# A minibinder on the acidic face of a Panacea domain

The surface covered by the binder was a patch of aliphatic side chains, contributed largely by helices and a strand, bordered by aspartates and glutamates and by a strongly acidic loop. It belonged to the antitoxin SocA-like Panacea domain-containing protein from Campylobacterales. All structures and binding effects described here were computed, and none was measured.

Target sequence: MDMTKVANVILYMLHKQVKLLNDKKLSILLFLMDYNHLKYCGKKIFGDEYIKGSRSPEPKLLSELFEIIATEEVLEDEDDRVFFIQELLDNMDIDIIERENFTELHFVEIGIDYDEDLFDDDELKTINKLVNQYKEATPRVIANDTFKIDEYRAKEKGEVII

Starting binder, a helical design of 69 residues: SRRRRRFLELFAEYARGPRGLFFRAMRFAFFFERHPELGFDDHFRIFREEFGPYLSDDQLREILSILAE

Predicted structure:
């Protein structure tokens, strides 16, 4: 997984004023970006594995990092996962929002600009297509669209989709 | 080295604020580690600017001193 690209696509989406951008919406969008890029260009952009969850595709490594963040787990100084969290925190603030039955992560700008040069032209086309399509969509709307994907439908809960 | 872990544990013990404050403290620890050219007083000023609403000056000094050990 390319955490530098993940951090920068979050900054890009915040700059483009993508609405309702929380960890759930981000996770589904990353799946769709990697799915579409893999389908049409032969490779993923971000490179996580995506697991069929109860309600939506879930990035394997990124979901683990988000759980560490949401629970405020203190990692040992030598834990390699610290470097992934450091990459996020070098670029943004992360707010933990308690809802009635779940916790959300929200990404907050801190004056760091995204680096568009991290992405090649085909990657930017894939990202822009999906950002434009889902700019104002709820996570539920996006998740419902993933159910129409044959590769998603073919898997059981807990299996790797891509 | 266990300085960052101990720093975060003491920060979490003292600080009262919105959730997410803990990860702002973690970002500060990374900044401290990457800027050895700054002295303690410079780091204290930066730390206080960010976290002064949540901690006393004495708490800020005690917490920061863990990273400086």
């Amino acid at each position: 997984m390319d955490m530098t690209k993940v951090a920068n696509v979050i900054l890009y989406m915040l700059h483009k004023q993508v609405k309702l951008l929380n960890d759930k919406k981000l996770s589904i969008l990353l799946f769709l970006m990697d799915y579409n890029h893999l389908k049409y260009c032969g490779k993923k952009i971000f490179g996580d594995e995506y697991i069929k969850g109860s309600r939506s595709p879930e990035p394997k490594l990124l979901s683990e990092l988000f759980e560490i963040i949401a629970t405020e787990e203190v990692l040992e100084d030598e834990d390699d996962r610290v470097f992934f969290i450091q990459e996020l925190l070098d670029n943004m603030d992360i707010d933990i929002i308690e809802r009635e039955n779940f916790t959300e992560l929200h990404f907050v700008e801190i004056g760091i600009d995204y680096d568009e040069d991290l992405f090649d032209d085909d990657e930017l086309k894939t990202i822009n297509k999906l950002v434009n399509q889902y700019k104002e969509a709820t996570p539920r709307v996006i998740a419902n669209d993933t159910f129409k994907i044959d590769e998603y439908r073919a898997k059981e809960k807990g299996e790797v989709i891509i | 080295s266990r300085r960052r872990r101990r720093f975060l544990e003491l920060f979490a013990e003292y600080a009262r604020g919105p959730r997410g404050l803990f990860f702002r403290a973690m970002r500060f620890a990374f900044f401290f580690e990457r800027h050895p050219e700054l002295g303690f007083d410079d780091h204290f000023r930066i730390f206080r600017e960010e976290f002064g609403p949540y901690l006393s000056d004495d708490q800020l000094r005690e917490i920061l001193s863990i990273l400086a050990e």

In the starting model, the binder's first helix met the acidic loop, where the backbone of binder residues Arg3, Arg4 and Arg5 hydrogen-bonded to target Asp77. Binder Arg19, in the loop before the second helix, paired with target Glu72 and Glu98. The second helix laid its Phe22, Phe23, Met26 and Phe30 across the target's nonpolar side chains, while its Arg24, Arg27 and Arg34 reached the surrounding aspartates.

Each design was compared with the reference, meaning the best design up to that point. The starting binder was the first reference.

## The second helix and the aspartates beside it

Predicted binding by the Arg24→Lys variant resembled that of the reference. On the binder's second helix, Arg24 had rested against target Asp93 and formed salt bridges with Asp93 and Asp95. The lysine kept the positive charge but only grazed Asp93, and binder Arg27 lost its hydrogen bond to the backbone of target Met92. These interactions appeared to be dispensable, perhaps because water competes well for exposed charged groups. The reference kept Arg24.

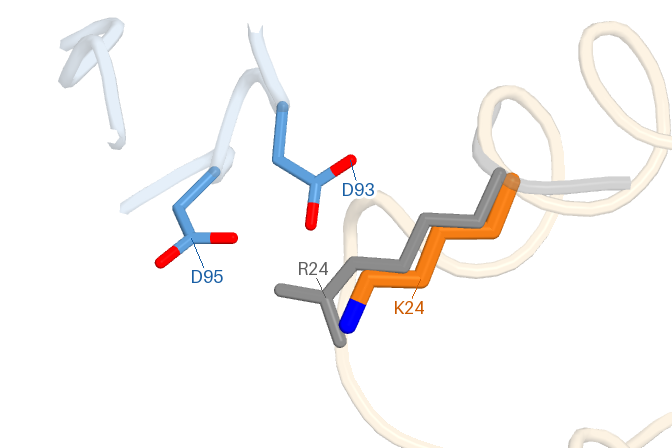
Arg24→Lys near target Asp93 and Asp95, with the old side chain in gray, the new one in orange and target residues in blue. Throughout, dashed lines are the polar contacts of just the one model drawn; the text goes by what most predictions agree on, which may be fewer bonds.

When it came to Phe30→Gln, modelled binding to the target got worse. Binder Phe30, farther along the second helix, had packed against target Val82 and Gln86. With glutamine there, the binder could not be placed reliably, so no new contacts could be assigned. A flexible polar amide was probably a poor substitute for a broad nonpolar ring against this target helix, and the mutation was dropped.

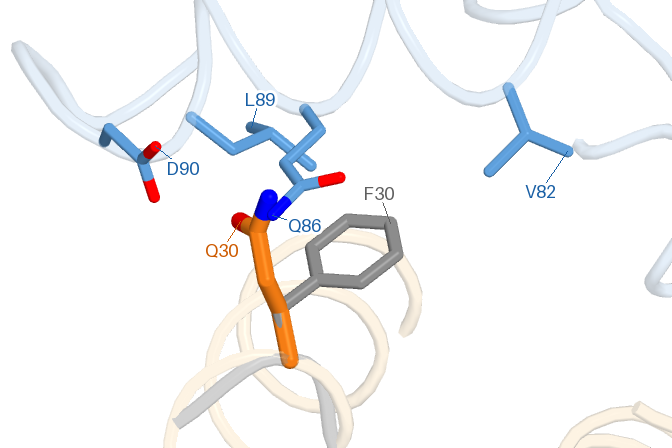
Phe30→Gln, with the variant laid onto the earlier design's pose beside target Val82, Gln86, Leu89 and Asp90.

What Phe30→His did was reduce predicted binding. Histidine preserved a flat ring where the binder's phenylalanine had met target Val82 and Gln86, but the arrangement of the complex was again uncertain. Imidazole is smaller and more polar than a phenyl ring, which suggested that ring shape alone was not enough. Phe30 stayed.

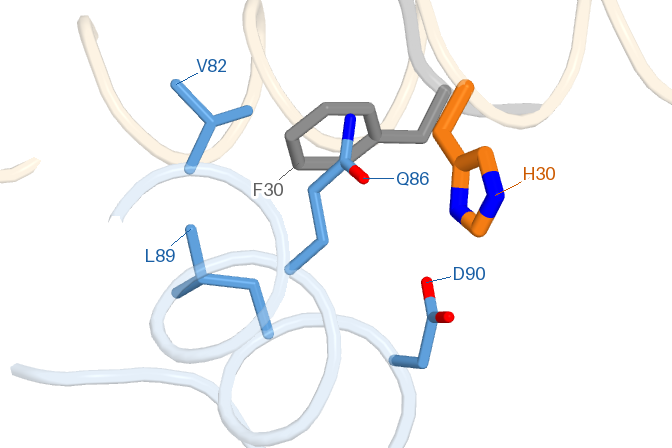
Phe30→His with target Val82, Gln86, Leu89 and Asp90.

## The amino terminus and the third helix

The short version for Arg2→Gly: likely much better binding. Binder Arg2, just ahead of the first helix, had made only glancing contact with target Asp77, and the glycine did the same. Elsewhere, binder Glu9 came to rest against target Val74. These small changes did not explain so large a gain. One possibility was that removing an arginine from a crowded run of positive charges eased repulsion at the start of the helix. This design became the reference, and Gly2 was carried forward.

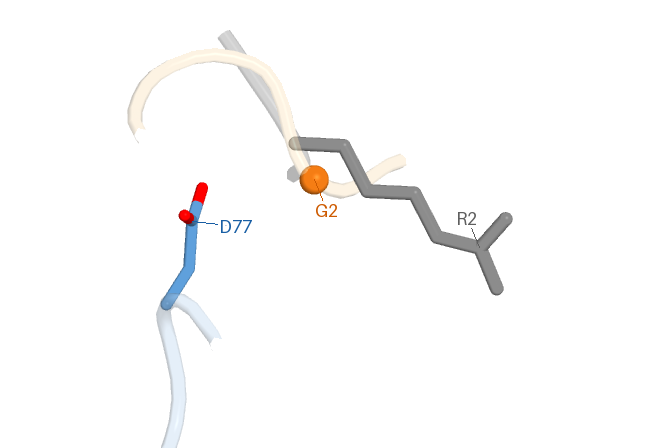
Arg2→Gly beside target Asp77.

The Gly52→His variant was entered as a predicted equivalent of the reference. Position 52 lay in the binder's third helix, and neither residue made lasting contact with the target. Adding a side chain away from the interface apparently offered the target nothing, so Gly52 was retained.

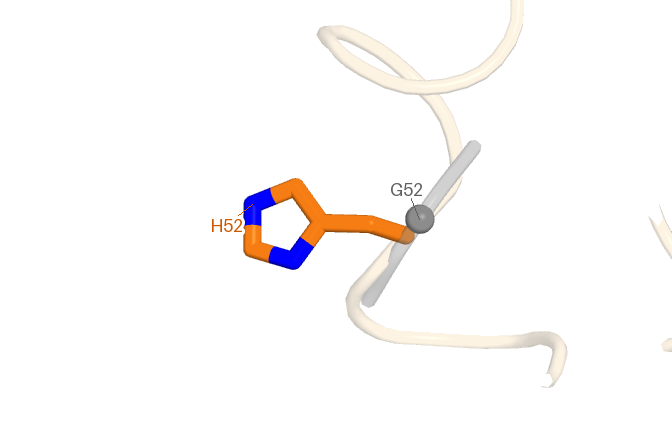
Gly52→His, with no target residue close enough to be drawn.

Taken alone, the prediction for Gly2→Thr suggested that it might well bind as tightly as the reference. Where the binder's glycine had only brushed target Asp77, the threonine hydrogen-bonded to it through its backbone. Binder Ser1 also gained a hydrogen bond to Asp77 and a backbone hydrogen bond to target Glu78. The added bonds brought no clear advantage, possibly because ordering a chain end has its own cost. Since threonine served as well as glycine, the earlier gain seemed to owe more to losing arginine than to glycine's flexibility. Gly2 remained.

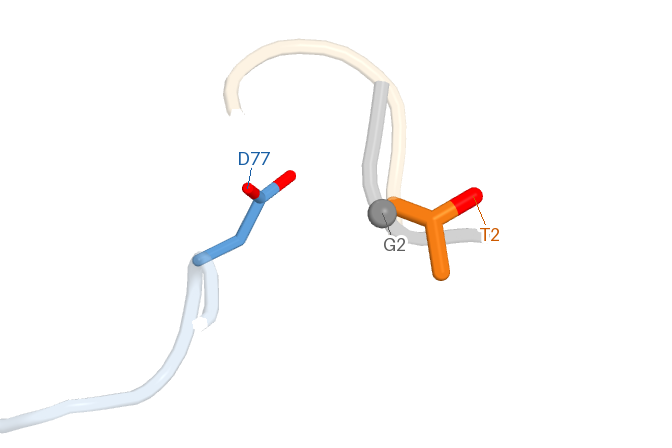
Gly2→Thr beside target Asp77.

## The second helix over the nonpolar patch

Computed binding by the Phe30→His variant, now built on the Gly2 background, trailed that of the reference. This time the model could be interpreted. The binder's histidine kept the packing against target Gln86 and added a hydrogen bond to target Asp90, but lost the phenylalanine's contact with Val82. The polar bond apparently did not repay the lost nonpolar packing, a reading that also fitted the glutamine result. The reference kept Phe30.

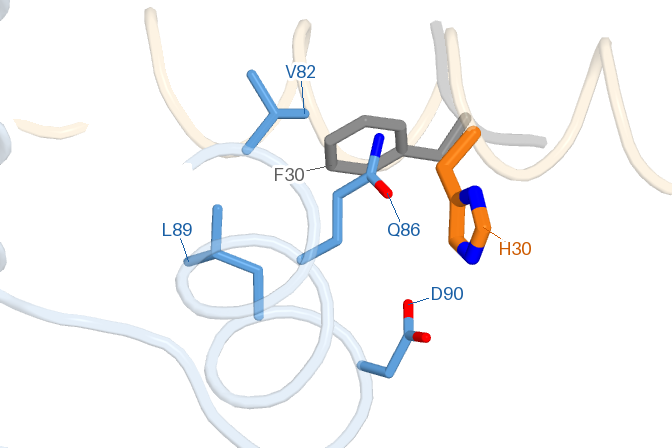
Phe30→His among target Val82, Gln86, Leu89 and Asp90.

As for Phe23→Tyr, expected binding stayed where it was. In the reference, binder Phe23 sat early in the second helix against target Ile69, Glu72, Leu89 and Ile96. Tyrosine kept all of this packing and added hydrogen bonds to the backbone of target Ile68 and Ile69. A hydroxyl must shed water to enter such a site, and the new bonds may merely have covered that cost. The mutation was not adopted.

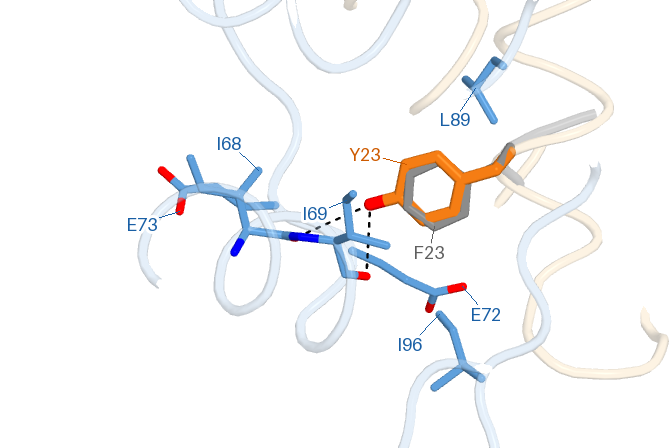
Phe23→Tyr with target Ile68, Ile69, Glu72, Glu73, Leu89 and Ile96.

The effect of Arg27→Ala was to reduce predicted binding sharply. From the middle of the second helix, binder Arg27 had lain against target Leu89, hydrogen-bonded to the backbone of Leu89 and Met92, and formed a salt bridge with Asp93. Alanine touched target Gln86 instead, and the binder shifted on the surface.

In the new position, binder Arg3 and Arg4 lost their hydrogen bonds with target Asp77. Arg4 bonded to the backbone of target Leu75, the backbone of binder Gly20 bonded to target Asp93, and binder Phe23 met target Ile68. Changes this far from the mutation suggested that Arg27 helped hold the whole interface in register, and it was kept.

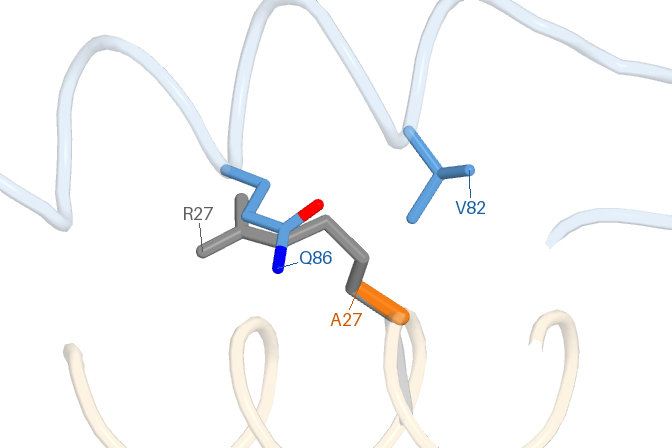
Arg27→Ala, with the old binder laid onto the new pose near target Val82 and Gln86.

In brief, Phe22→Leu likely meant better binding. Near the start of the second helix, binder Phe22 had packed against target Glu72 and Val74, whereas leucine kept only Glu72. Its neighbours adjusted: the backbone of binder Gly20 gained a hydrogen bond to target Glu72, binder Met26 reached target Val82, and binder Phe23 exchanged target Ile96 for Ile85. The smaller side chain, which also suits a helix well, may have let this segment settle more comfortably. The design became the reference, carrying Gly2 and Leu22.

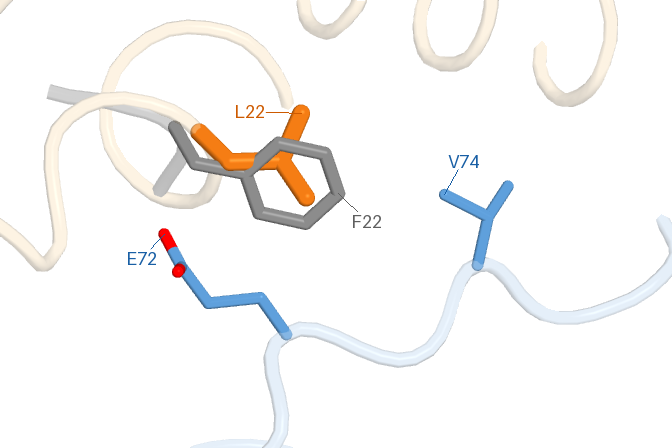
Phe22→Leu beside target Glu72 and Val74.

For the Arg27→Met variant, the computed verdict was a severely impaired binder. No dependable model of the complex emerged. Methionine is long enough that it might imitate the packing of binder Arg27 against target Leu89, but it cannot donate hydrogen bonds to the Leu89 and Met92 backbone or pair with Asp93. Together with the alanine result, this pointed to the charged guanidinium group as the important feature. Arg27 stayed.

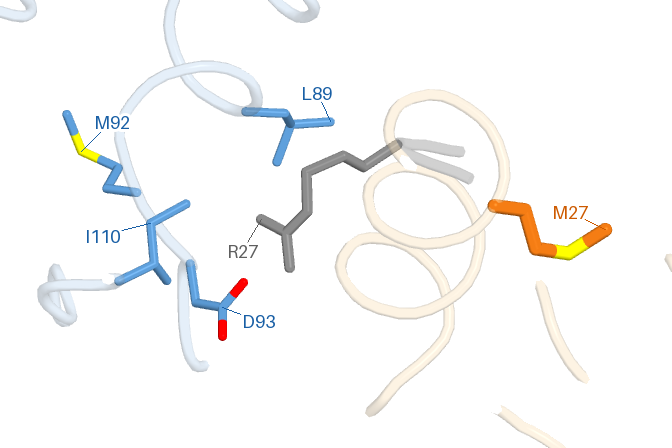
Arg27→Met, with the variant laid onto the earlier design's pose near target Leu89, Met92, Asp93 and Ile110.

Judged by its prediction, the Phe23→Leu variant might well bind more tightly than the reference. Binder Phe23 had been touching target Ile69, Glu72, Ile85 and Leu89, while leucine packed against just Ile69 and Ile96. The backbone of binder Leu22 gained a hydrogen bond to target Glu72, and binder Met26 lost contact with target Val82 and Ile85. The design thus ranked higher despite less extensive packing. A branched aliphatic side chain may have fitted better between the isoleucines and let the nearby backbone approach Glu72. Leu23 joined Gly2 and Leu22 in the new reference.

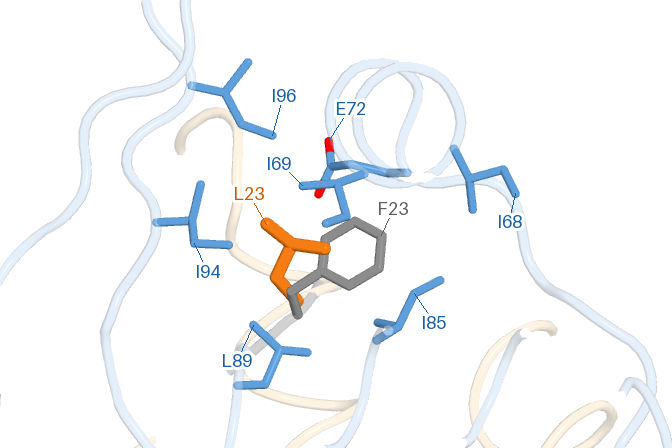
Phe23→Leu among target Ile68, Ile69, Glu72, Ile85, Leu89, Ile94 and Ile96.

## Charged positions around the rim

Modelled binding by the Gly2→Arg variant fell behind that of the reference. The mutation restored the binder's starting residue, which, like glycine, scarcely reached target Asp77. At a distance, binder Arg27 lost its hydrogen bond to the backbone of target Leu89. The local contacts again gave no explanation, but arginine had now ranked below glycine both with and without the leucines in the second helix. Gly2 was kept.

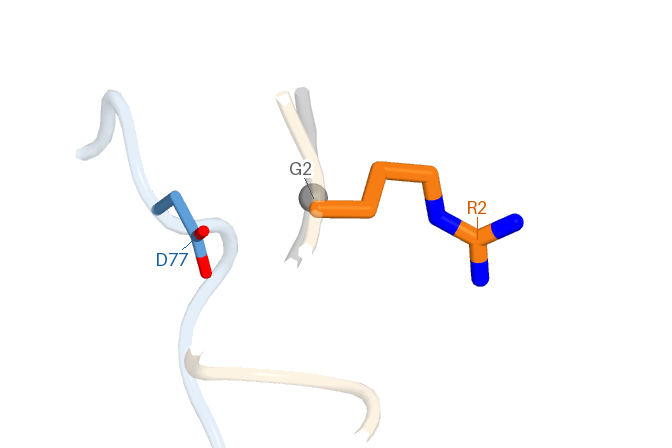
Gly2→Arg beside target Asp77.

With Glu33→Arg, predicted binding to the target got much worse. Neither side chain at this position, late in the binder's second helix, engaged the target consistently. Elsewhere, binder Arg4 gained a salt bridge with target Asp77 while losing its hydrogen bond to that residue's backbone, and the backbone of binder Leu23 bonded to target Glu72. These contacts did not account for the size of the loss. Glu33 may have helped balance charge within an arginine-rich binder, so that reversing it strained the fold. The mutation was dropped.

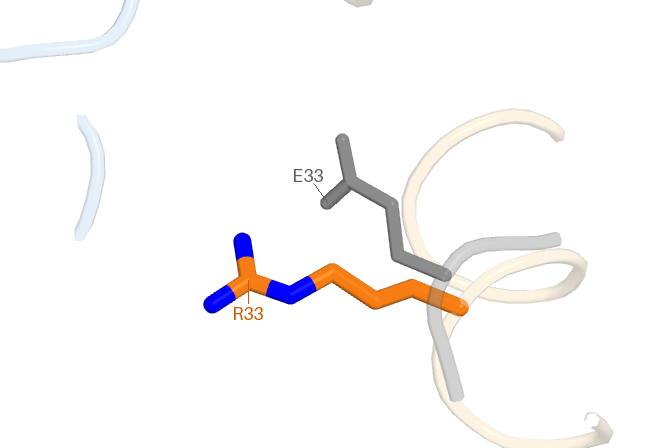
Glu33→Arg, with no target residue near enough to be shown.

What Arg19→Tyr did was weaken computed binding. From the binder's loop, Arg19 had formed salt bridges with target Glu72 and Glu98, hydrogen-bonded to the backbone of Ala70 and leaned on Ile96. Tyrosine lay against target Glu72, Ile96 and Glu98 but made none of the polar interactions. A site flanked by carboxylates seemed to need a positive charge more than a neutral ring, and Arg19 was retained.

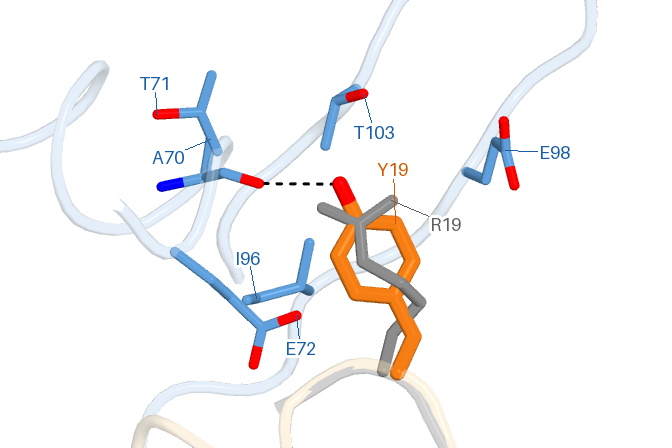
Arg19→Tyr with target Ala70, Thr71, Glu72, Ile96, Glu98 and Thr103.

## The first helix against the acidic loop

The summary for Arg5→Tyr: likely no change in predicted binding. In the first helix, binder Arg5 had packed against target Val74 and Glu76, formed a salt bridge with Glu76, and bonded through its backbone to Asp77. Tyrosine gave up the salt bridge, kept the rest and extended the packing to target Leu75. Binder Ser1 also gained a hydrogen bond to Glu76. Either the new contacts compensated or the salt bridge had contributed little. The reference was unchanged.

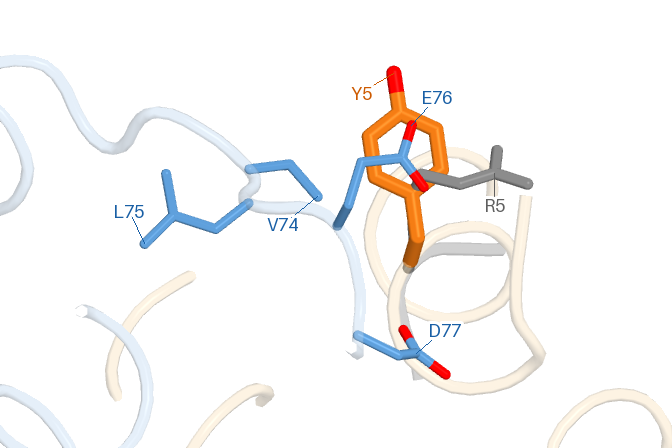
Arg5→Tyr along target Val74, Leu75, Glu76 and Asp77.

The verdict on the Arg5→Gln variant was a binder predicted to equal the reference. Glutamine preserved the packing against target Val74 and Glu76 and the backbone hydrogen bond to Asp77. The salt bridge to Glu76 was lost, while binder Arg4 gained one with target Asp77. Arginine, tyrosine and glutamine all shared that packing and backbone bond, which probably mattered more here than charge. Arg5 remained.

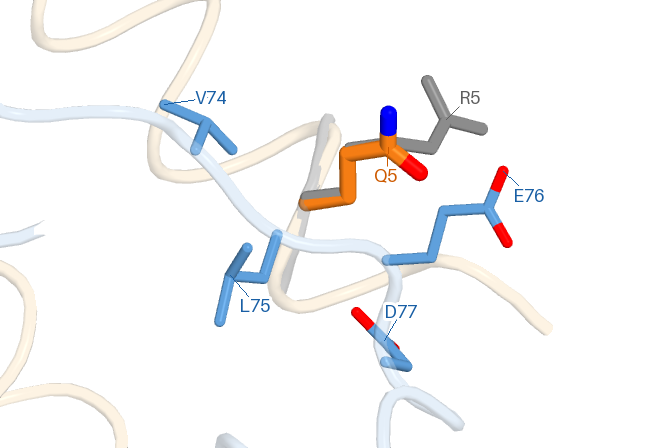
Arg5→Gln along target Val74, Leu75, Glu76 and Asp77.

## The whole interface

The best design overall was Arg2→Gly/Phe22→Leu/Phe23→Leu. It was predicted to bind far better than the starting binder, and its interface was modelled with confidence.

Final sequence: SGRRRRFLELFAEYARGPRGLLLRAMRFAFFFERHPELGFDDHFRIFREEFGPYLSDDQLREILSILAE

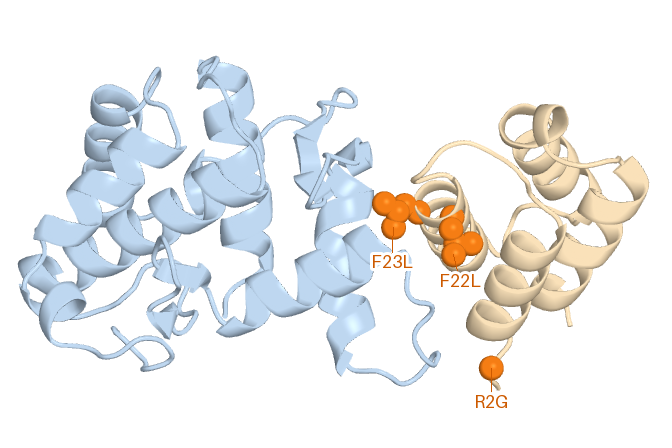
The final complex, with the target in pale blue, the binder in pale orange and the changes Arg2→Gly/Phe22→Leu/Phe23→Leu as orange spheres.

The predictions favored arginine where it could engage both a carboxylate and the target's backbone: binder Arg27 at target Leu89, Met92 and Asp93, and binder Arg19 at target Ala70, Glu72 and Glu98. Along the second helix they favored nonpolar side chains sized to their sites. Leucine was preferred at binder positions 22 and 23, near target Glu72, Ile69 and Ile96, and phenylalanine at position 30, against target Val82 and Gln86. Binder Met26 on target Leu89 and binder Arg34 at target Asp90 also belonged to the interface, but were never varied.

The target's acidic loop was held largely through backbone hydrogen bonds from the binder's first helix to target Asp77, and binder position 5 accepted charged, aromatic or neutral polar side chains. Lysine at position 24 and histidine at position 52 were tolerated, and position 2 did equally well with glycine or threonine.

The predictions argued against removing the guanidinium at binder positions 19 or 27, placing a polar residue at 30, or putting arginine at 2 or 33. Even against so acidic a surface, they favored positive charge only where it had a specific partner on the target.